# Side-chain substitutions in a minibinder for asparaginase

The target is asparaginase from Actinomycetes.

Target sequence: MTNPVLAEVVRSGFVESVHRGALVITGPEGDARLALGDVTSPVFPRSSNKPLQAVGMLRSGLDFTGEDLALACASHSGEPMHVKRVLELLQAAGLQEDDLACPPDFPLHVPSMRDAAEPRRVMMNCSGKHTAMLTTCVRAGWPTSGYESPDHPLQQAIAAAVSVLTGEPIAHTGVDGCGAPLFAFSLTALARAFGRVAAAPDGPAQAVASAMRAHPWLVAGTGREDTDLMSAVDGLVSKGGAEGVHAFALPDGFAMAVKIDDGNKRACAPLAVEALRYLGVDVSRLDGLAHGSVLGGGRPVGEVRVPELR

Starting binder sequence: SEEEIHEKTMDLLNAAQKSLDAGDIAAFEVKAKEFYDYVEKYAPELDLPGFKKHLGDRLEALKEKQAQ

Predicted starting complex, target first:
Amino acid sequence: MTNPVLAEVVRSGFVESVHRGALVITGPEGDARLALGDVTSPVFPRSSNKPLQAVGMLRSGLDFTGEDLALACASHSGEPMHVKRVLELLQAAGLQEDDLACPPDFPLHVPSMRDAAEPRRVMMNCSGKHTAMLTTCVRAGWPTSGYESPDHPLQQAIAAAVSVLTGEPIAHTGVDGCGAPLFAFSLTALARAFGRVAAAPDGPAQAVASAMRAHPWLVAGTGREDTDLMSAVDGLVSKGGAEGVHAFALPDGFAMAVKIDDGNKRACAPLAVEALRYLGVDVSRLDGLAHGSVLGGGRPVGEVRVPELR
Amino acid sequence: SEEEIHEKTMDLLNAAQKSLDAGDIAAFEVKAKEFYDYVEKYAPELDLPGFKKHLGDRLEALKEKQAQ
């Protein structure tokens, strides 16, 4: 089955490229209300499932709240305050940078990357999640060595939380770019899980949703789509991932998830804005995300165009 | 409450999976039945047939490994 075209890259009035993919919008009960393409076959959610992983960590004794919990859910840009807080959290747990299993990397934020003398584990965009994983091990009395192994009790607890929030068993276990286990389930299940988190009235899921809403900058960073979406849309929980995956949910439990076949993320924010419009959200403040950025000579010469959802 | 149901469901699933990780087939069969019965009664929105297939496949792989 071939997924439909979800986005056209238009340059000087000419359709230069297309992006095929699948997109689903789920209602408060987790049922598909709109489905484009294959929304039932398993996908790797990549970093988009960090909020679900955080539920599992809180369930296992993680004591992060507010800013620190937002950082646990983050694909942060490695700006100075991201890195400083990761270091402080490691120190508070009696841990060191070398305890992190995520690889050294540069900040995603270009000015911060230029200022970095070398790649470091704390600068890697997943370092907040990995710090939360280690802290959970300390609080639960589990060994910190091997915390990234799928056989470690931490990862088993995370997998259980993911399965319950998605409502599906894990179809396949892989290794994410950060070295942590990566769990496959349907795109519909990703949207459903986000809806459950965003609409949760209490407990770990509510704590995750509240932290992300309150601290959109910590979840990503300056100029990032998740930061801008959550800053502009009251109550939104939004998290992108690598390989063209993105999910969001509203406080009433409506949710969206998208996977772009070719893995390019440039269509994700325009599709997220159109999904918000479809759901009746005022998107007038989101023009900067709605059309993408197609430049020639430093000037706008086109857009990333998405179909009107029906 | 829905949160209490989710937490119990997570506990029961994790207990069944821990039994598989430990190679304890007898314990797994007891824990899996507890999980399946609870989901059927209190969490019907979950994909119970999918969970049965997933855990069943893990059980068969464990049996094959132990037979070798």
């Amino acid at each position: 089955m071939t997924n439909p075209v979800l986005a056209e890259v238009v340059r000087s009035g000419f359709v230069e490229s297309v992006h095929r993919g699948a997109l689903v919008i789920t209602g408060p009960e987790g049922d598909a209300r709109l489905a484009l393409g294959d929304v039932t076959s398993p996908v790797f959610p990549r970093s988009s499932n960090k909020p679900l992983q955080a539920v599992g960590m809180l369930r296992s004794g993680l004591d992060f709240t507010g800013e620190d919990l937002a950082l646990a859910c983050a694909s942060h840009s490695g700006e100075p305050m991201h890195v400083k807080r990761v270091l402080e959290l490691l120190q508070a747990a009696g841990l060191q940078e070398d305890d992190l299993a995520c690889p050294p990397d540069f900040p995603l934020h270009v000015p911060s990357m230029r200022d970095a003398a070398e790649p470091r584990r704390v600068m890697m965009n997943c370092s907040g999640k990995h710090t939360a994983m280690l802290t959970t091990c300390v609080r639960a009395g589990w060994p910190t060595s091997g915390y990234e192994s799928p056989d470690h009790p931490l990862q088993q607890a995370i997998a259980a939380a993911v399965s319950v929030l998605t409502g599906e068993p894990i179809a396949h276990t892989g290794v994410d770019g950060c070295g942590a286990p990566l769990f496959a389930f349907s795109l519909t299940a990703l949207a459903r899980a986000f809806g459950r988190v965003a609409a949760a009235p209490d407990g770990p899921a509510q704590a995750v949703a509240s932290a992300m809403r309150a601290h959109p900058w910590l979840v990503a960073g300056t100029g990032r789509e998740d930061t801008d979406l959550m800053s502009a849309v009251d109550g939104l929980v939004s998290k992108g991932g690598a390989e063209g995956v993105h999910a969001f949910a509203l406080p009433d439990g409506f949710a969206m998830a998208v996977k772009i076949d070719d893995g390019n993320k440039r269509a994700c924010a325009p599709l997220a804005v159109e999904a918000l419009r479809y759901l009746g959200v005022d998107v007038s403040r989101l023009d900067g995300l709605a059309h993408g950025s197609v430049l020639g000579g430093g000037r706008p010469v086109g857009e990333v165009r998405v179909p009107e959802l029906r | 409450s829905e949160e209490e149901i989710h937490e119990k469901t997570m506990d029961l699933l994790n207990a069944a999976q821990k039994s598989l990780d430990a190679g304890d087939i007898a314990a797994f069969e007891v824990k899996a039945k507890e999980f399946y019965d609870y989901v059927e009664k209190y969490a019907p929105e979950l994909d119970l047939p999918g969970f049965k297939k997933h855990l069943g496949d893990r059980l068969e792989a464990l049996k094959e490994k132990q037979a070798q």

All structures and binding effects here are computed rather than measured, and they may be mistaken.

## 1. D47I

True or false: the binder substitution D47I is predicted to favor binding. False; it is predicted to disfavor it, so the starting sequence remains the working design. D47, in a binder loop, forms a backbone-to-backbone hydrogen bond with target G167. With isoleucine, the binder cannot be placed reliably. A branched side chain may distort the loop that presents this bond.

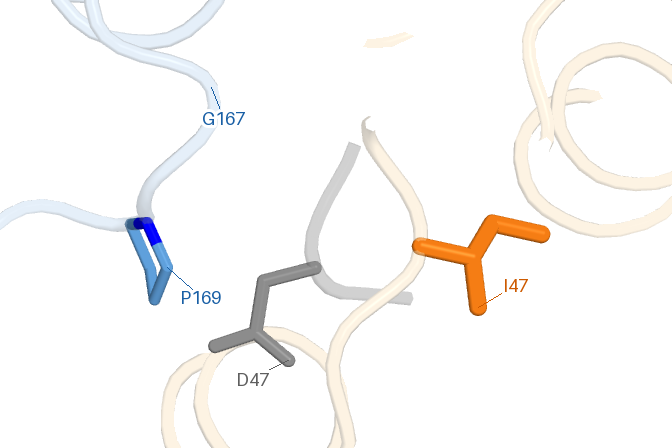
D47I is overlaid on the earlier pose, with the old side chain gray, the new one orange, and target G167 and P169 blue. Throughout, dashed lines are the polar contacts of just the one model drawn; the text counts only contacts that most of the models share.

## 2. G50M

Does G50M reduce the binder's predicted hold on the target? Yes, and the candidate is set aside. G50, in binder helix 3, only grazes target P169, and the methionine variant has an uncertain placement. There may be little room for a side chain here.

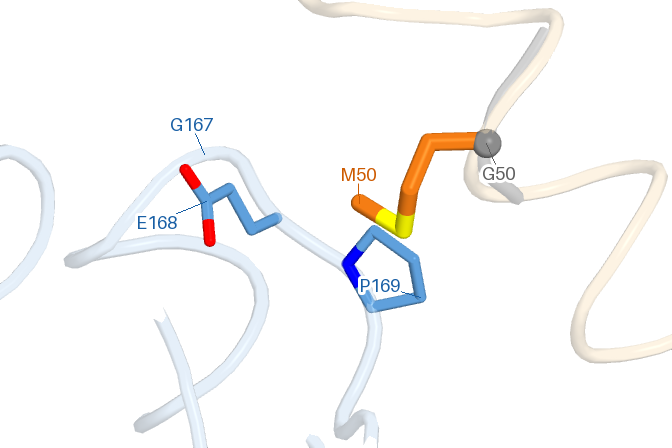
G50M is overlaid on the earlier pose beside target G167, E168 and P169.

## 3. F51Q

Following F51Q, how does the binder compare with the working design? It is predicted to bind worse, so F51 stays. This helix 3 ring rests against target S163, G167, E168 and P169. Glutamine yields no dependable model of the complex, perhaps because a flexible, polar side chain cannot replace that broad surface.

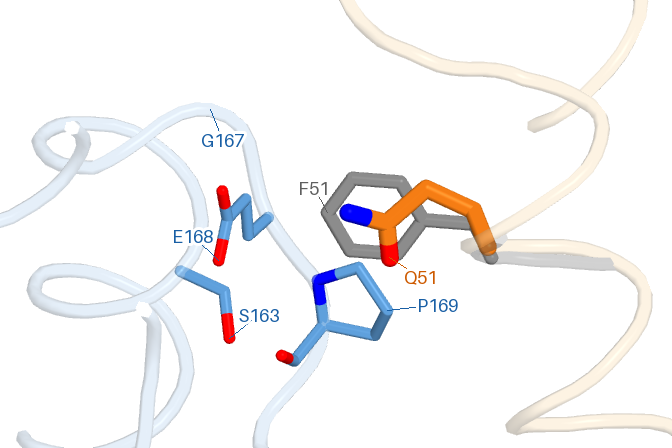
F51Q is overlaid on the earlier pose beside target S163, G167, E168 and P169.

## 4. L13R

Is the L13R candidate expected to bind more tightly than the working design? No; modelled binding is weaker, and leucine is retained. L13, in binder helix 1, lies against target A160, whereas arginine's contacts cannot be assigned. An alanine methyl group suits a nonpolar partner and probably offers nothing to offset burying a charge.

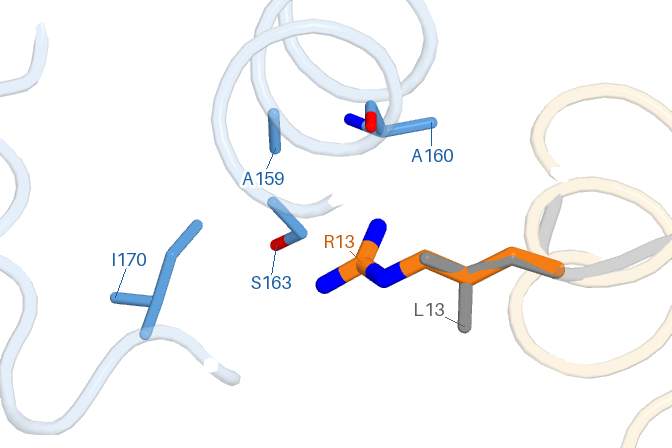
L13R is overlaid on the earlier pose beside target A159, A160, S163 and I170.

## 5. L46W

How does L46W change binding? It erodes predicted binding and is dropped. The binder's loop residue L46 sits against target G167. With tryptophan, the binding arrangement is uncertain. Glycine allows a close approach to the target backbone, which a bulky double ring may obstruct.

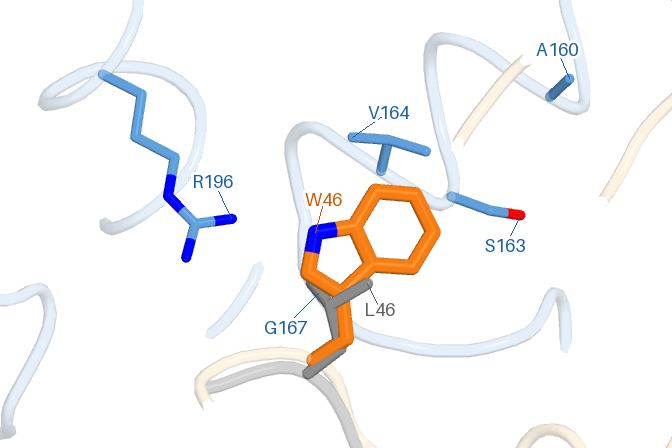
L46W is overlaid on the earlier pose beside target S163, V164, G167 and R196.

## 6. M10F

True or false: relative to the working design, M10F would favor binding. True; the predicted gain is large, and this candidate becomes the working design. In binder helix 1, M10 touches target R59, A161 and V164. F10 keeps R59 and A161, gives up V164, and reaches A157 and A160. Elsewhere, binder E45 gains a salt bridge to target R196. The ring plausibly covers the target's alanine-rich helix surface better than methionine does.

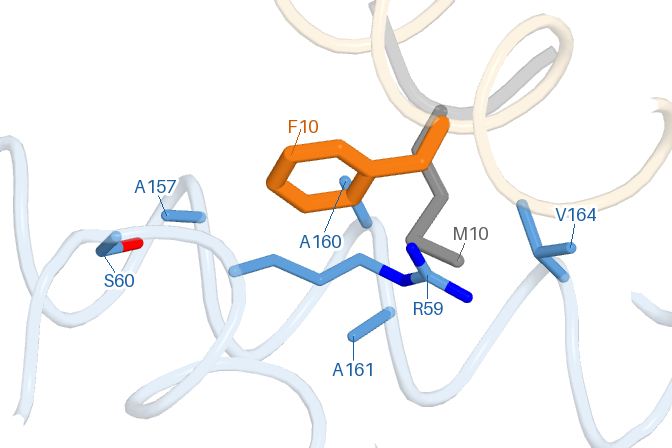
M10F is shown with target R59, A157, A160, A161 and V164.

## 7. F10E

Does F10E loosen the binder's hold? No, the computed hold is about the same, and F10 stays. Glutamate loses the ring's contact with target A157, but keeps R59, A160 and A161, adds V164, and forms a salt bridge with R59. Binder E7 also settles against R59, and binder E3 is no longer near the like charge of target D202. Charge pairing may compensate for the missing ring.

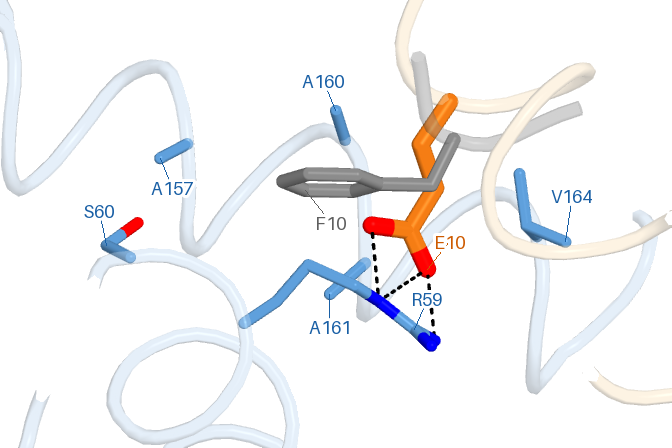
F10E is shown with target R59, A157, A160, A161 and V164.

## 8. H6W

With H6W, how does binding compare with that of the working design? It is predicted to be far worse, and the substitution is discarded. H6, in binder helix 1, touches target V164; tryptophan touches both V164 and R196. The added contact does not explain the loss, though the larger ring may crowd this site.

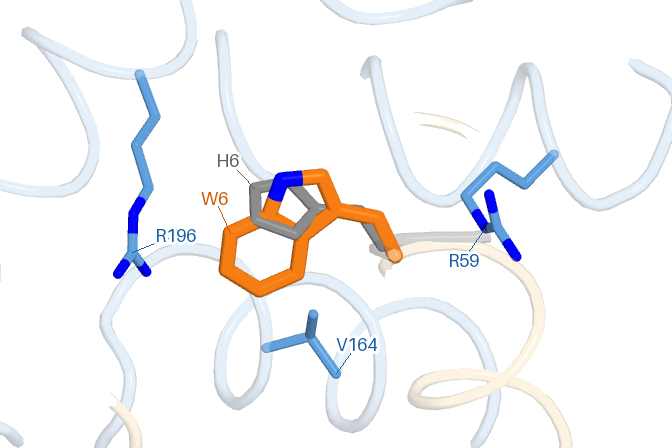
H6W is shown with target R59, V164 and R196.

## 9. L46N

Does the L46N candidate bind more tightly than the working design? No; predicted binding is much weaker, so L46 stays. Leucine meets target G167, while asparagine leaves the complex poorly defined. Together with L46W, this suggests that the loop needs a nonpolar side chain of moderate size here.

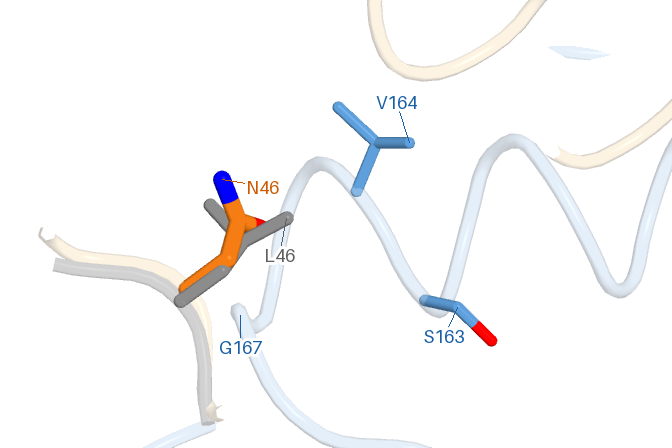
L46N is overlaid on the earlier pose beside target S163, V164 and G167.

## 10. D47Y

What does D47Y do to binding? It sharply erodes modelled binding and is not kept. The loop's backbone hydrogen bond to target G167 can no longer be assigned, because the binder's position is in doubt. Both isoleucine and tyrosine fare worse, so small, polar aspartate may support the loop's shape even though the bond itself uses the backbone.

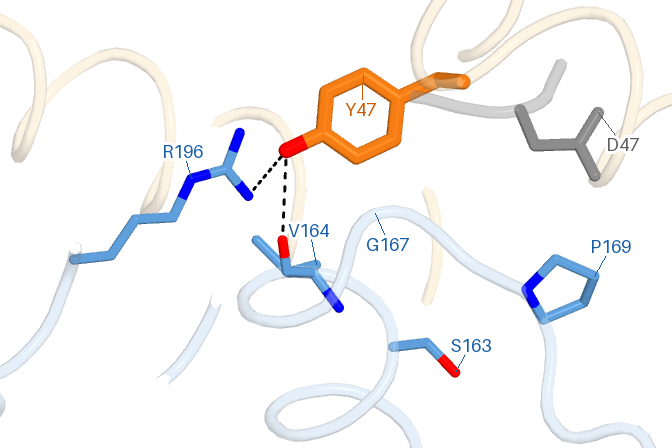
D47Y is shown with target S163, V164, G167, P169 and R196.

## 11. R58T

True or false: R58T would favor binding to the target. False; it is predicted to disfavor binding, and arginine stays. Neither residue at this position in binder helix 3 touches the target consistently, so contacts do not explain the result. Threonine's lower tendency to form helices is one possible cause.

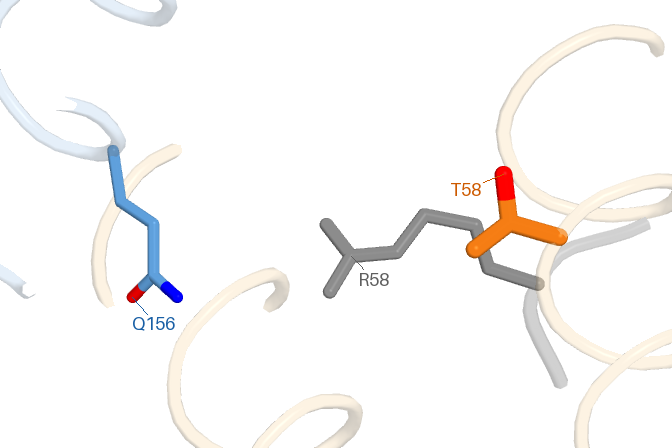
R58T is shown with target Q156.

## 12. H6E

Does H6E reduce how well the binder holds on? No, the predicted hold becomes firmer, and H6E joins M10F in the working design. Glutamate preserves histidine's contact with target V164 and adds a salt bridge to target R59. Given the result with tryptophan, complementary charge seems more useful here than bulk.

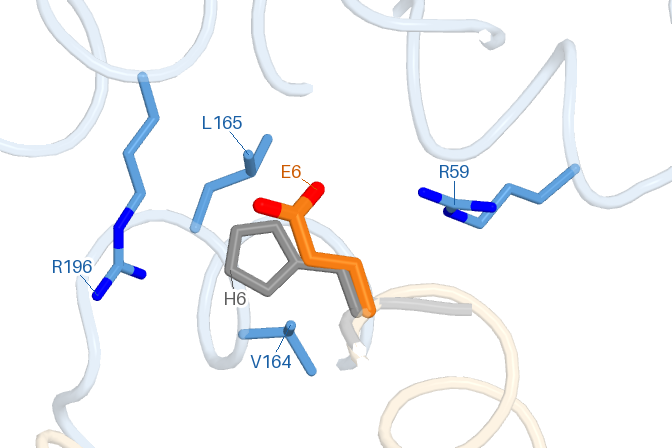
H6E is shown with target R59, V164, L165 and R196.

## 13. F10D

Following F10D, how does the binder compare with the working design? It is expected to bind far worse, so F10 remains. The ring covers target R59, A157, A160 and A161, whereas aspartate gives no trustworthy placement. One carbon shorter than the tolerated glutamate, it may be unable both to cover the alanines and to pair with R59. Binder E6 is also present now, so repulsion between neighboring acids could contribute.

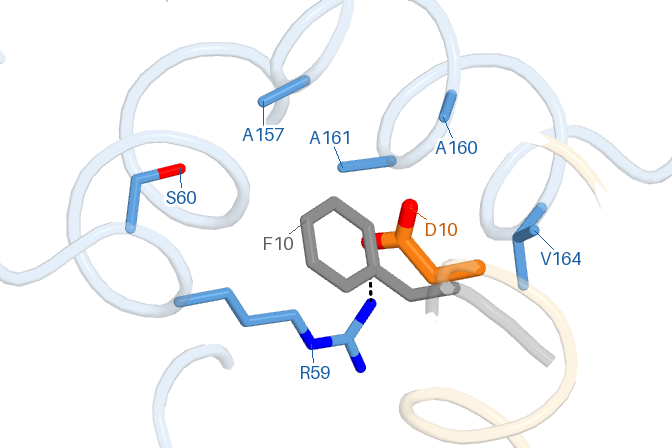
F10D is shown with target R59, A157, A160, A161 and V164.

## 14. D21V

Does the D21V candidate bind more tightly than the working design? Yes, predicted binding is tighter, and the substitution is carried forward. Both residues at this helix 1 position rest against target Q156; elsewhere, binder E6 loses its contact with target V164. In the starting design, D21 lies near the negative charge of target D151, so valine may remove a repulsion while preserving the packing.

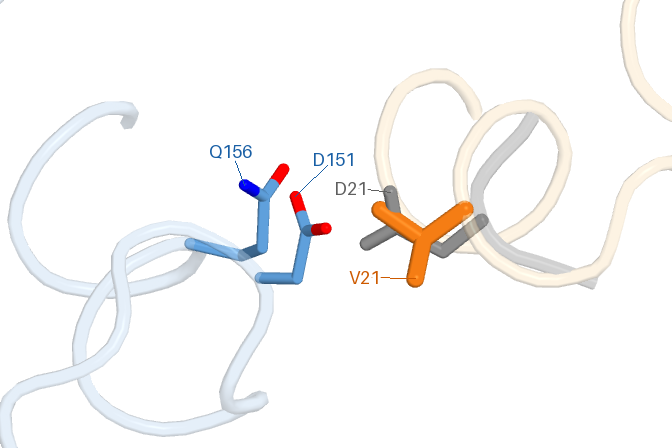
D21V is shown with target D151 and Q156.

## 15. E7A

How does E7A change binding? It leaves computed binding about as it is, and the working design keeps E7. In binder helix 1, glutamate and alanine alike only brush target R59, which suggests that this side chain contributes little in the present design.

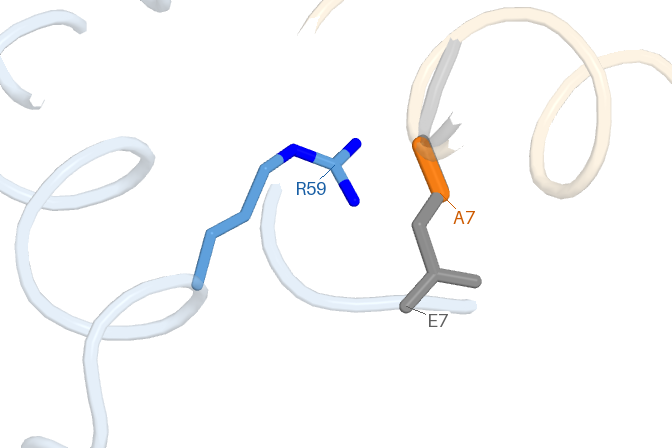
E7A is shown with target R59.

## What the predictions favor

The best design overall is H6E/M10F/D21V. It is predicted to bind far better than the starting design, and its interface is modelled with confidence.

Final binder sequence: SEEEIEEKTFDLLNAAQKSLVAGDIAAFEVKAKEFYDYVEKYAPELDLPGFKKHLGDRLEALKEKQAQ

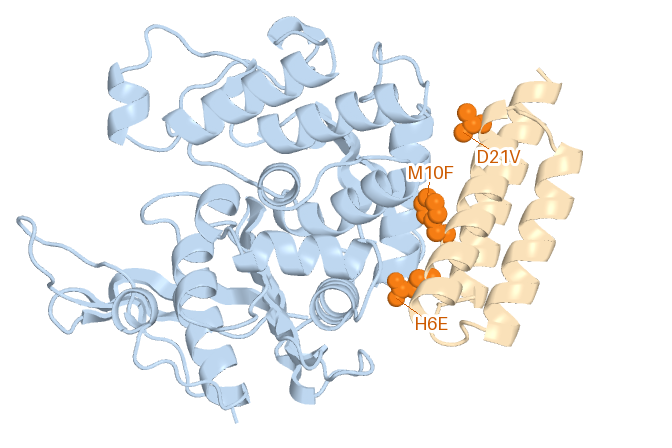
The whole final complex is shown with the target pale blue, the binder pale orange, and the side chains of H6E/M10F/D21V as orange spheres.

Along binder helix 1, the predictions favor covering the target's small nonpolar residues: F10 over A157, A160 and A161, and L13 against A160. Position 10 seems to need reach, since phenylalanine and glutamate perform similarly and both touch A160, which methionine misses. Aspartate at 10 and arginine at 13 are disfavored.

Around that patch, the predictions favor compatible charges. Binder position 6 does best with glutamate, which pairs with target R59, and poorly with tryptophan. Position 21 prefers valine to aspartate, perhaps because target D151 is nearby. Binder E3 and E45 also form salt bridges, to target R59 and R196 respectively, though no substitution tests them.

Across target G167 to P169, the predictions favor the binder's existing fit: medium-sized, nonpolar L46, D47 with its backbone hydrogen bond, tiny G50 and aromatic F51. They argue against extra bulk at 46, 47 or 50, and against polar replacements at 46 or 51. They also favor keeping binder R58 over threonine, even though it makes no lasting contact with the target.